User: The target is a fluoroacetyl-CoA-specific thioesterase-like domain-containing protein from Actinomycetes.

Target sequence: MTAPTTGTDLTALIGTTATVTHTVTAAEAASNWGNGLDVLATPVLLWLGEITAMKVLENDLPEGSMTLGLTHDSAHLAPTPVGETVTLTATLTAVEGSKLQFDVEGRDGQAVVLRGTHGRALVDRARFTARLAARPTS

Starting nanobody, numbered sequentially: EVQLVESGGGLVQAGGSLRLSCAASGSILFFYIMGWYRQAPGKQRVVVASIDYFGKTDYSNSVKGRFTISRDNAKNTVYLQMNSLKPEDTAVYYCWLLGMFLILYWGQGTQVTVSS

Modelled complex:
């Protein structure tokens, strides 16, 4: 008899943390979003937070699943110039059914630059990608 | 604006190989998952393969073991190596990318025709 094929108990992973270190490129500058500043754009910083939250469970998700971003409740607290490094840290703090909650913090060499929470949904990867394939092309 | 440009399609005999490429043009550098789907005449589009930001791959059952998706981060390019091609693989192959804000980008497609 093979071992049961149940999904990973994600509640057991509450408290798990991942870190991403990233050097800000010119393509990520706020000037590309219309404000003329050579500092990390808020949308890119939020995206880095999402990637870091995805990393928390990268090796622990049930087979065939993935997560999708749902919510952000955070503040971009300080600018980081192009060429400098930010470090993002995400921690799984709650699991409620298919909904996952993370604390997210970002910092550069000078300050905390992002702080708040981020919500994600656990979904079946094959089902989700099939829905994408069925969308009209235009 | 992001554009996806597919290449590498063509006519090949059954049992042969092709390598499809999809380059992302423009300034989009932020994605969650990229992949390929295909559409045969008169049929629905179906997912072929995907690769996520961390390199984790997924394949439809009809292509497992024969097709390999890979990515070159330096070139913002995803590849589909198609081996042991069969006539039922004949289709237009489309590259797709899920980017920031869950915006879905699609290529124009490249024709793959497998003759028996």

Model: All structures and binding outcomes here are computational predictions, not measurements.

User: What does Tyr53→Ser + Phe54→Tyr + Leu104→Phe do to the nanobody?

Model: It is predicted to be very harmful. Originally, CDR2's Tyr53 rests on target Trp47 and Ile51, Phe54 on Ile51, Met54, Lys55 and Glu58, and CDR3's Leu104 on Leu132. The candidate has no reliable pose, so the cause is unclear. The start remains the working design.

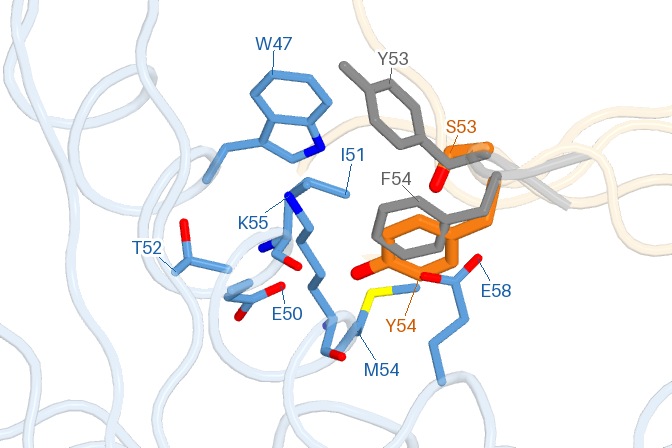
Tyr53→Ser and Phe54→Tyr laid onto the starting pose near target Trp47, Ile51 and Met54, with old side chains gray, new ones orange and target residues blue. Dashes in these pictures mark polar contacts in a single prediction; the discussion ignores those that don't recur across predictions.

User: And Leu29→Tyr + Tyr32→Ile + Phe54→Met?

Model: The calculation strongly disfavors it, again without a dependable pose. In CDR1, Leu29 only grazes target Ala27, but Tyr32 lies against Trp47, Glu50 and Met54 and hydrogen-bonds to Glu50. Isoleucine cannot make that bond, though no single mutation can be blamed.

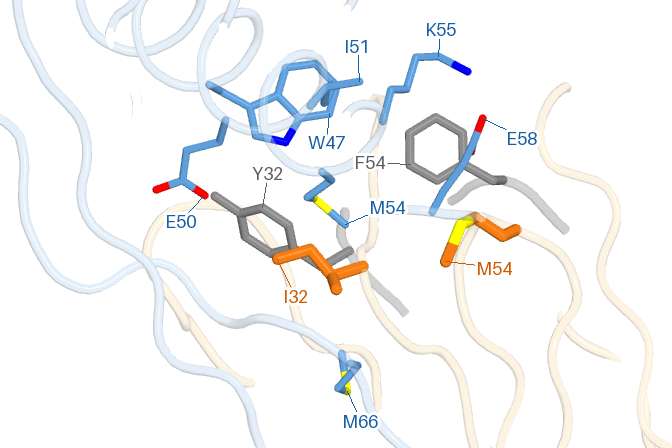
Tyr32→Ile and Phe54→Met near target Trp47, Glu50 and Met54.

User: What about Phe30→Leu + Phe54→Leu?

Model: Predicted affinity increases. CDR1's Leu30 keeps target Val44 and Trp47 and trades Glu28 for Pro43, a more nonpolar neighbor. Leu54 lets go of Ile51 but holds Met54, Lys55 and Glu58. Binder Phe31 also gains a backbone hydrogen bond to Trp47. Smaller hydrophobic groups may seat the loops better, and both mutations enter the working design.

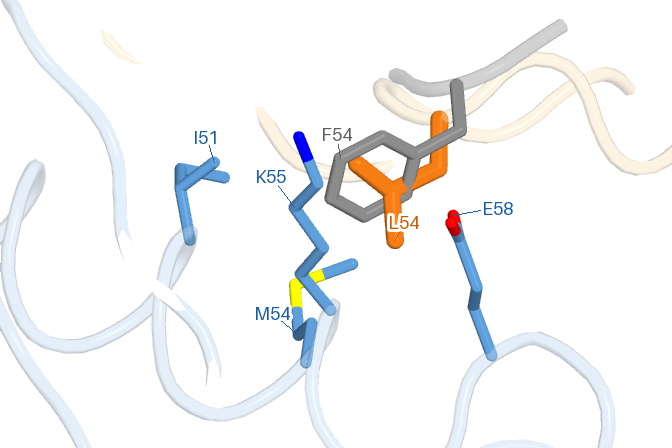
Phe54→Leu beside target Ile51, Met54, Lys55 and Glu58.

User: How does Tyr32→Trp + Asp52→Glu + Tyr53→Ile fare?

Model: The modelled interaction gets much weaker. Trp32 and Ile53 both reach target Met54, but Tyr32's hydrogen bond to Glu50 goes. CDR2's Asp52 loses its salt bridge to target Arg125 on becoming the longer glutamate, and binder Ser50 and Lys56 lose their hydrogen bonds to that arginine. Extra packing apparently cannot replace this polar network.

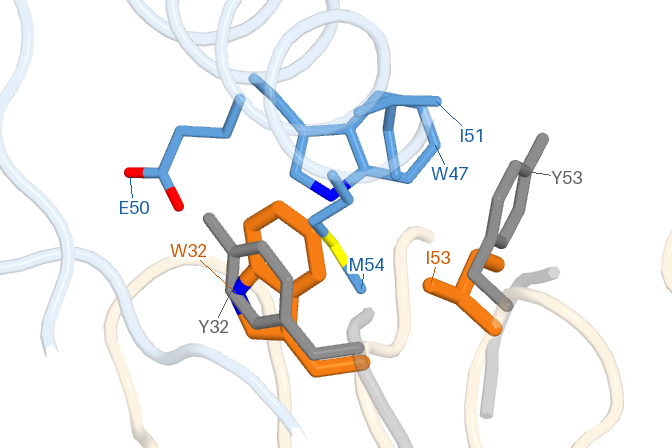
Tyr32→Trp and Tyr53→Ile near target Trp47, Glu50, Ile51 and Met54.

User: What happens with Leu29→Arg alone?

Model: The predicted effect is strongly negative, so it is dropped. Leu29 has no stable hold on the target, and the arginine candidate yields no trustworthy pose. The contacts do not explain this.

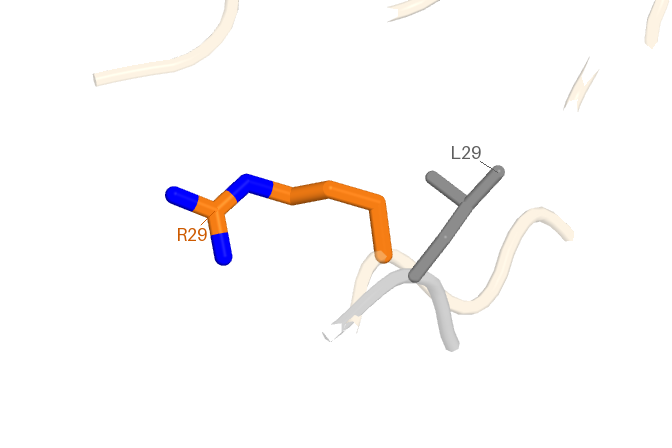
Leu29→Arg, with no target residue close enough to draw.

User: And Phe31→Leu + Leu104→Gly?

Model: Predicted affinity decreases sharply. Position 31 loses its backbone hydrogen bond to target Trp47, and glycine has no side chain to cover Leu132. Framework Tyr37 also loses target Leu132 and its hydrogen bond to the Ala133 backbone, suggesting a wider shift.

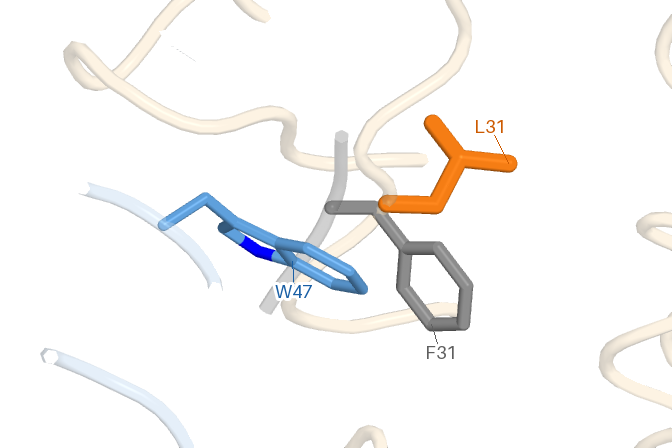
Phe31→Leu beside target Trp47.

User: What about Tyr53→Val + Leu104→Pro?

Model: The calculation favors this pair, and both join the working design. Compact, nonpolar Val53 sits on target Ile51 and Met54, whereas tyrosine lay on Trp47 and Ile51. Pro104 gives up Leu132, but binder Trp106 picks it up and Leu102 gains target Leu68, which may compensate.

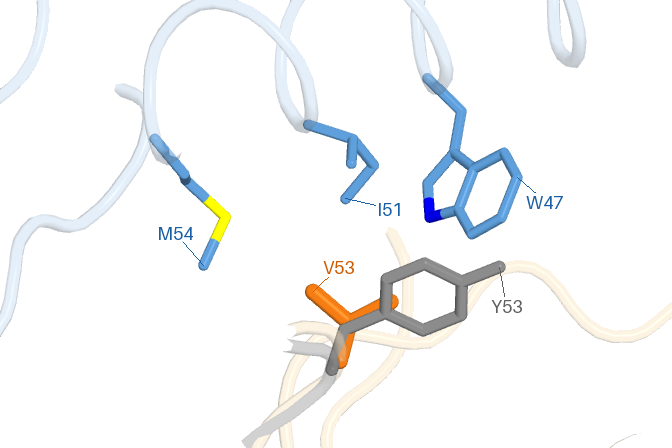
Tyr53→Val near target Trp47, Ile51 and Met54.

User: How about Ser50→Glu + Trp96→Val + Leu98→Ile?

Model: It is predicted to be very harmful. Glu50 in CDR2 turns serine's hydrogen bond to target Arg125 into a salt bridge, but Lys56 loses its backbone bond there. In CDR3, Ile98 keeps target Phe128 and adds Leu132, while Val96 only brushes Leu132, where tryptophan covered both it and Thr129. Losing that broad ring may outweigh the gains.

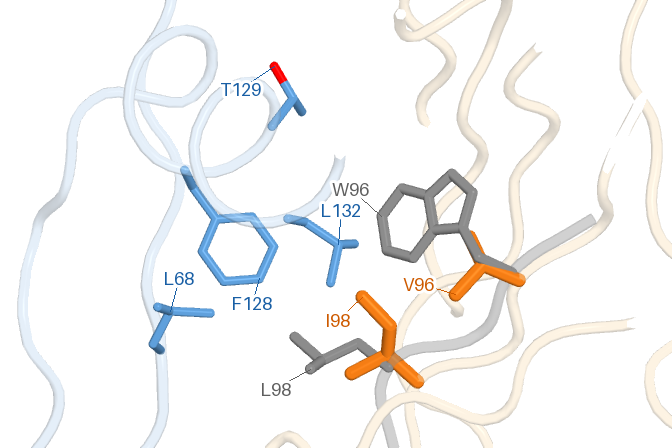
Trp96→Val and Leu98→Ile near target Phe128, Thr129 and Leu132.

User: Does Ile33→Leu matter?

Model: Yes, the modelled interaction gets stronger, and the working design adopts it. In CDR1, Ile33 only skims target Arg125 and Thr129, whereas leucine settles against Met66. Binder Ser50 also adds a backbone hydrogen bond to Arg125. Branching farther from the backbone probably fits this nonpolar spot better.

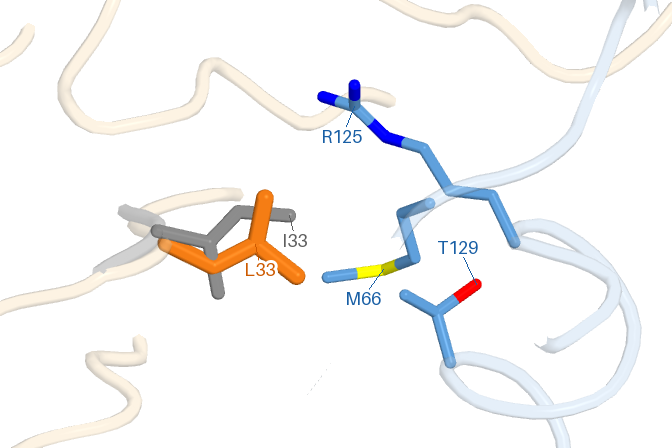
Ile33→Leu near target Met66, Arg125 and Thr129.

User: And Leu30→Ala?

Model: Predicted affinity decreases. Leucine spans target Pro43, Val44 and Trp47, while alanine reaches only Trp47. CDR3's Met100 also shifts from target Leu46 and Trp47 to Pro43. A methyl group seems too small for this patch.

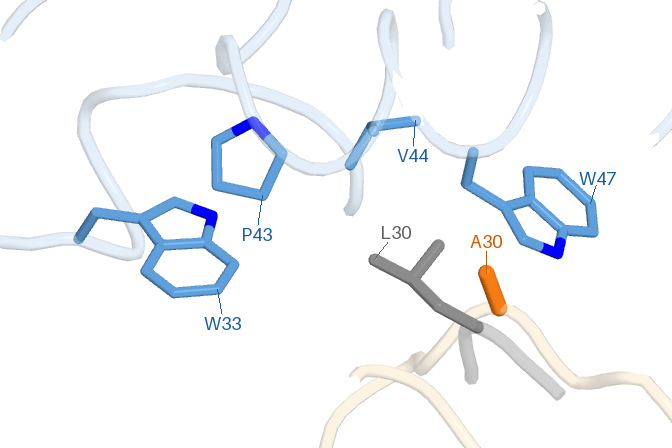
Leu30→Ala near target Pro43, Val44 and Trp47.

User: What does Ile28→Lys + Phe31→His + Asp52→Gly do?

Model: The predicted effect is strongly negative. CDR1's position 28 moves from target Glu28 and Val44 to Trp33, and His31 preserves the backbone bond to Trp47. Gly52 cannot form the Arg125 salt bridge, and Ser50's backbone bond to that arginine disappears too. This is a plausible cause, though not an isolated one.

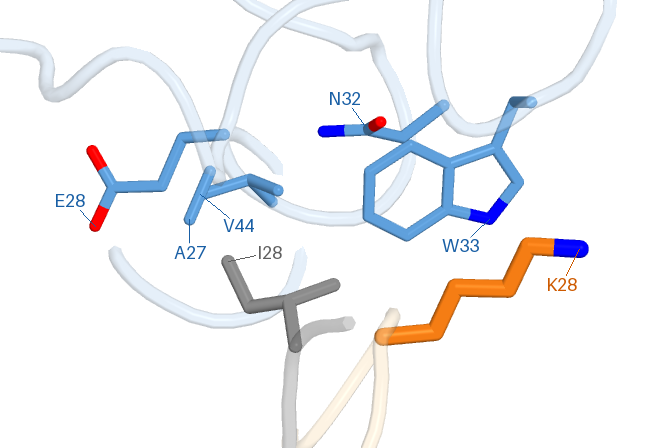
Ile28→Lys near target Glu28, Trp33 and Val44.

User: And Leu30→Tyr?

Model: The calculation disfavors it, so leucine stays. Tyrosine keeps target Val44 and Trp47 but swaps Pro43 for Glu28, matching the original phenylalanine's contacts. Binder Leu102 also loses target Leu68. A medium aliphatic side chain appears to fit better than a ring.

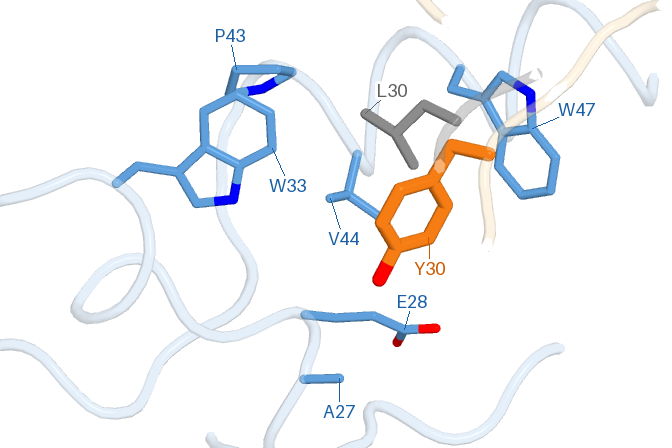
Leu30→Tyr near target Glu28, Pro43, Val44 and Trp47.

User: What about Leu29→Arg + Tyr32→Met + Pro104→Leu?

Model: This is predicted to be helpful, and all three are carried forward. Arg29 grazes target Trp47, and the restored Leu104 covers Leu132 again. Met32 rests on Glu50, giving up tyrosine's hydrogen bond and its contacts with Trp47 and Met54, while binder Met100 gains Glu50. That bond is evidently dispensable here. Arg29 fared badly alone on an earlier design, so its effect seems to depend on context.

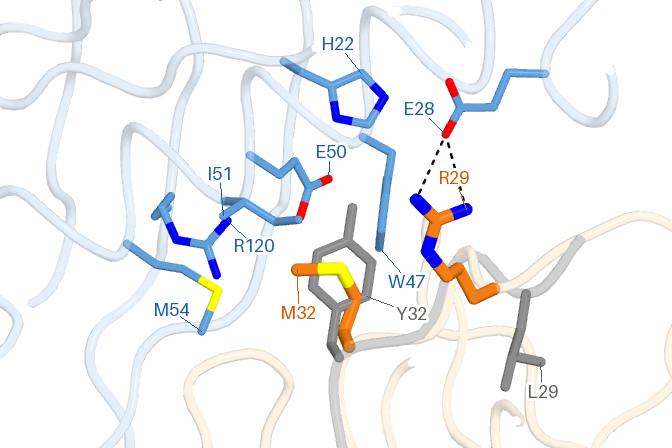
Tyr32→Met and Leu29→Arg near target Trp47, Glu50 and Met54.

User: How does Ile28→Tyr + Lys56→Arg + Leu102→Glu fare?

Model: The modelled interaction gets far weaker. Tyr28 loses isoleucine's current contacts with target Ala27 and Trp33. CDR2's Arg56 keeps the backbone bond to target Arg125 but brings positive charge close to it. In CDR3, Glu102 leaves target Leu68 and puts a carboxylate beside nonpolar Phe128. Any of these could contribute.

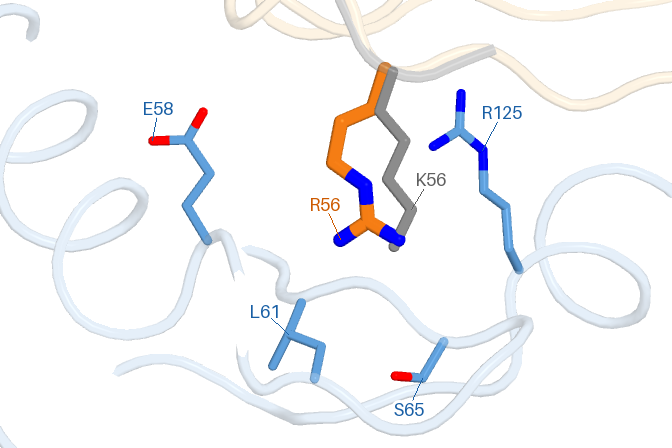
Lys56→Arg near target Glu58, Ser65 and Arg125.

User: And Arg29→Ser?

Model: It is predicted to be harmless, with about the same binding, and the working design keeps Arg29. Serine loses the faint touch on target Trp47, while binder Leu30 gains a backbone hydrogen bond to it. Arginine itself therefore seems to add little.

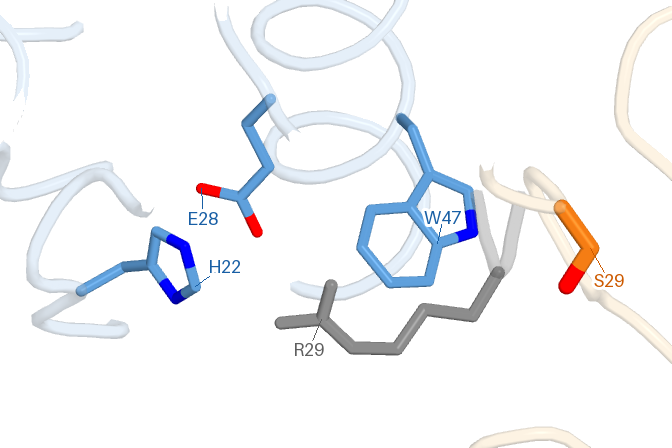
Arg29→Ser near target His22, Glu28 and Trp47.

User: Which design is best overall?

Model: The working design, carrying Leu29→Arg + Phe30→Leu + Tyr32→Met + Ile33→Leu + Tyr53→Val + Phe54→Leu. It has a confidently modelled interface and is predicted to bind far better than the start.

Final sequence: EVQLVESGGGLVQAGGSLRLSCAASGSIRLFMLMGWYRQAPGKQRVVVASIDVLGKTDYSNSVKGRFTISRDNAKNTVYLQMNSLKPEDTAVYYCWLLGMFLILYWGQGTQVTVSS

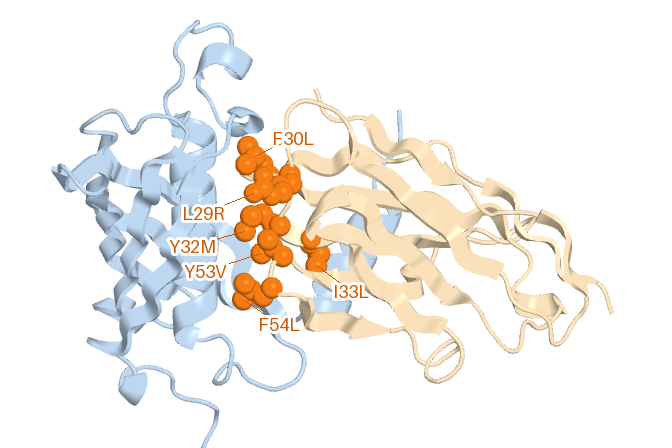
The final complex, with the target pale blue, the binder pale orange and side chains that differ from the start as orange spheres.

User: What does this target want from a binder?

Model: The predictions favor moderately sized nonpolar side chains. Binder Leu30 suits target Pro43, Val44 and Trp47, and Leu33 suits Met66, both supported by single mutations. Val53 and Leu54, introduced alongside other changes, line the helix from target Ile51 to Glu58, while Met32 and Met100 meet Glu50.

They also favor keeping the polar network around target Arg125: binder Asp52's salt bridge and the hydrogen bonds from Ser50 and Lys56. Nearby, binder Trp96, Leu98 and Leu104 cover target Leu132, Leu102 meets Leu68, and framework Tyr37 and Arg45 hydrogen-bond to the target backbone around Ala133.

The calculations argue against alanine or tyrosine at binder position 30. Less certainly, since these changes came in combinations, they argue against replacing Asp52, shrinking Trp96, placing arginine beside target Arg125, or putting a charge at binder position 102.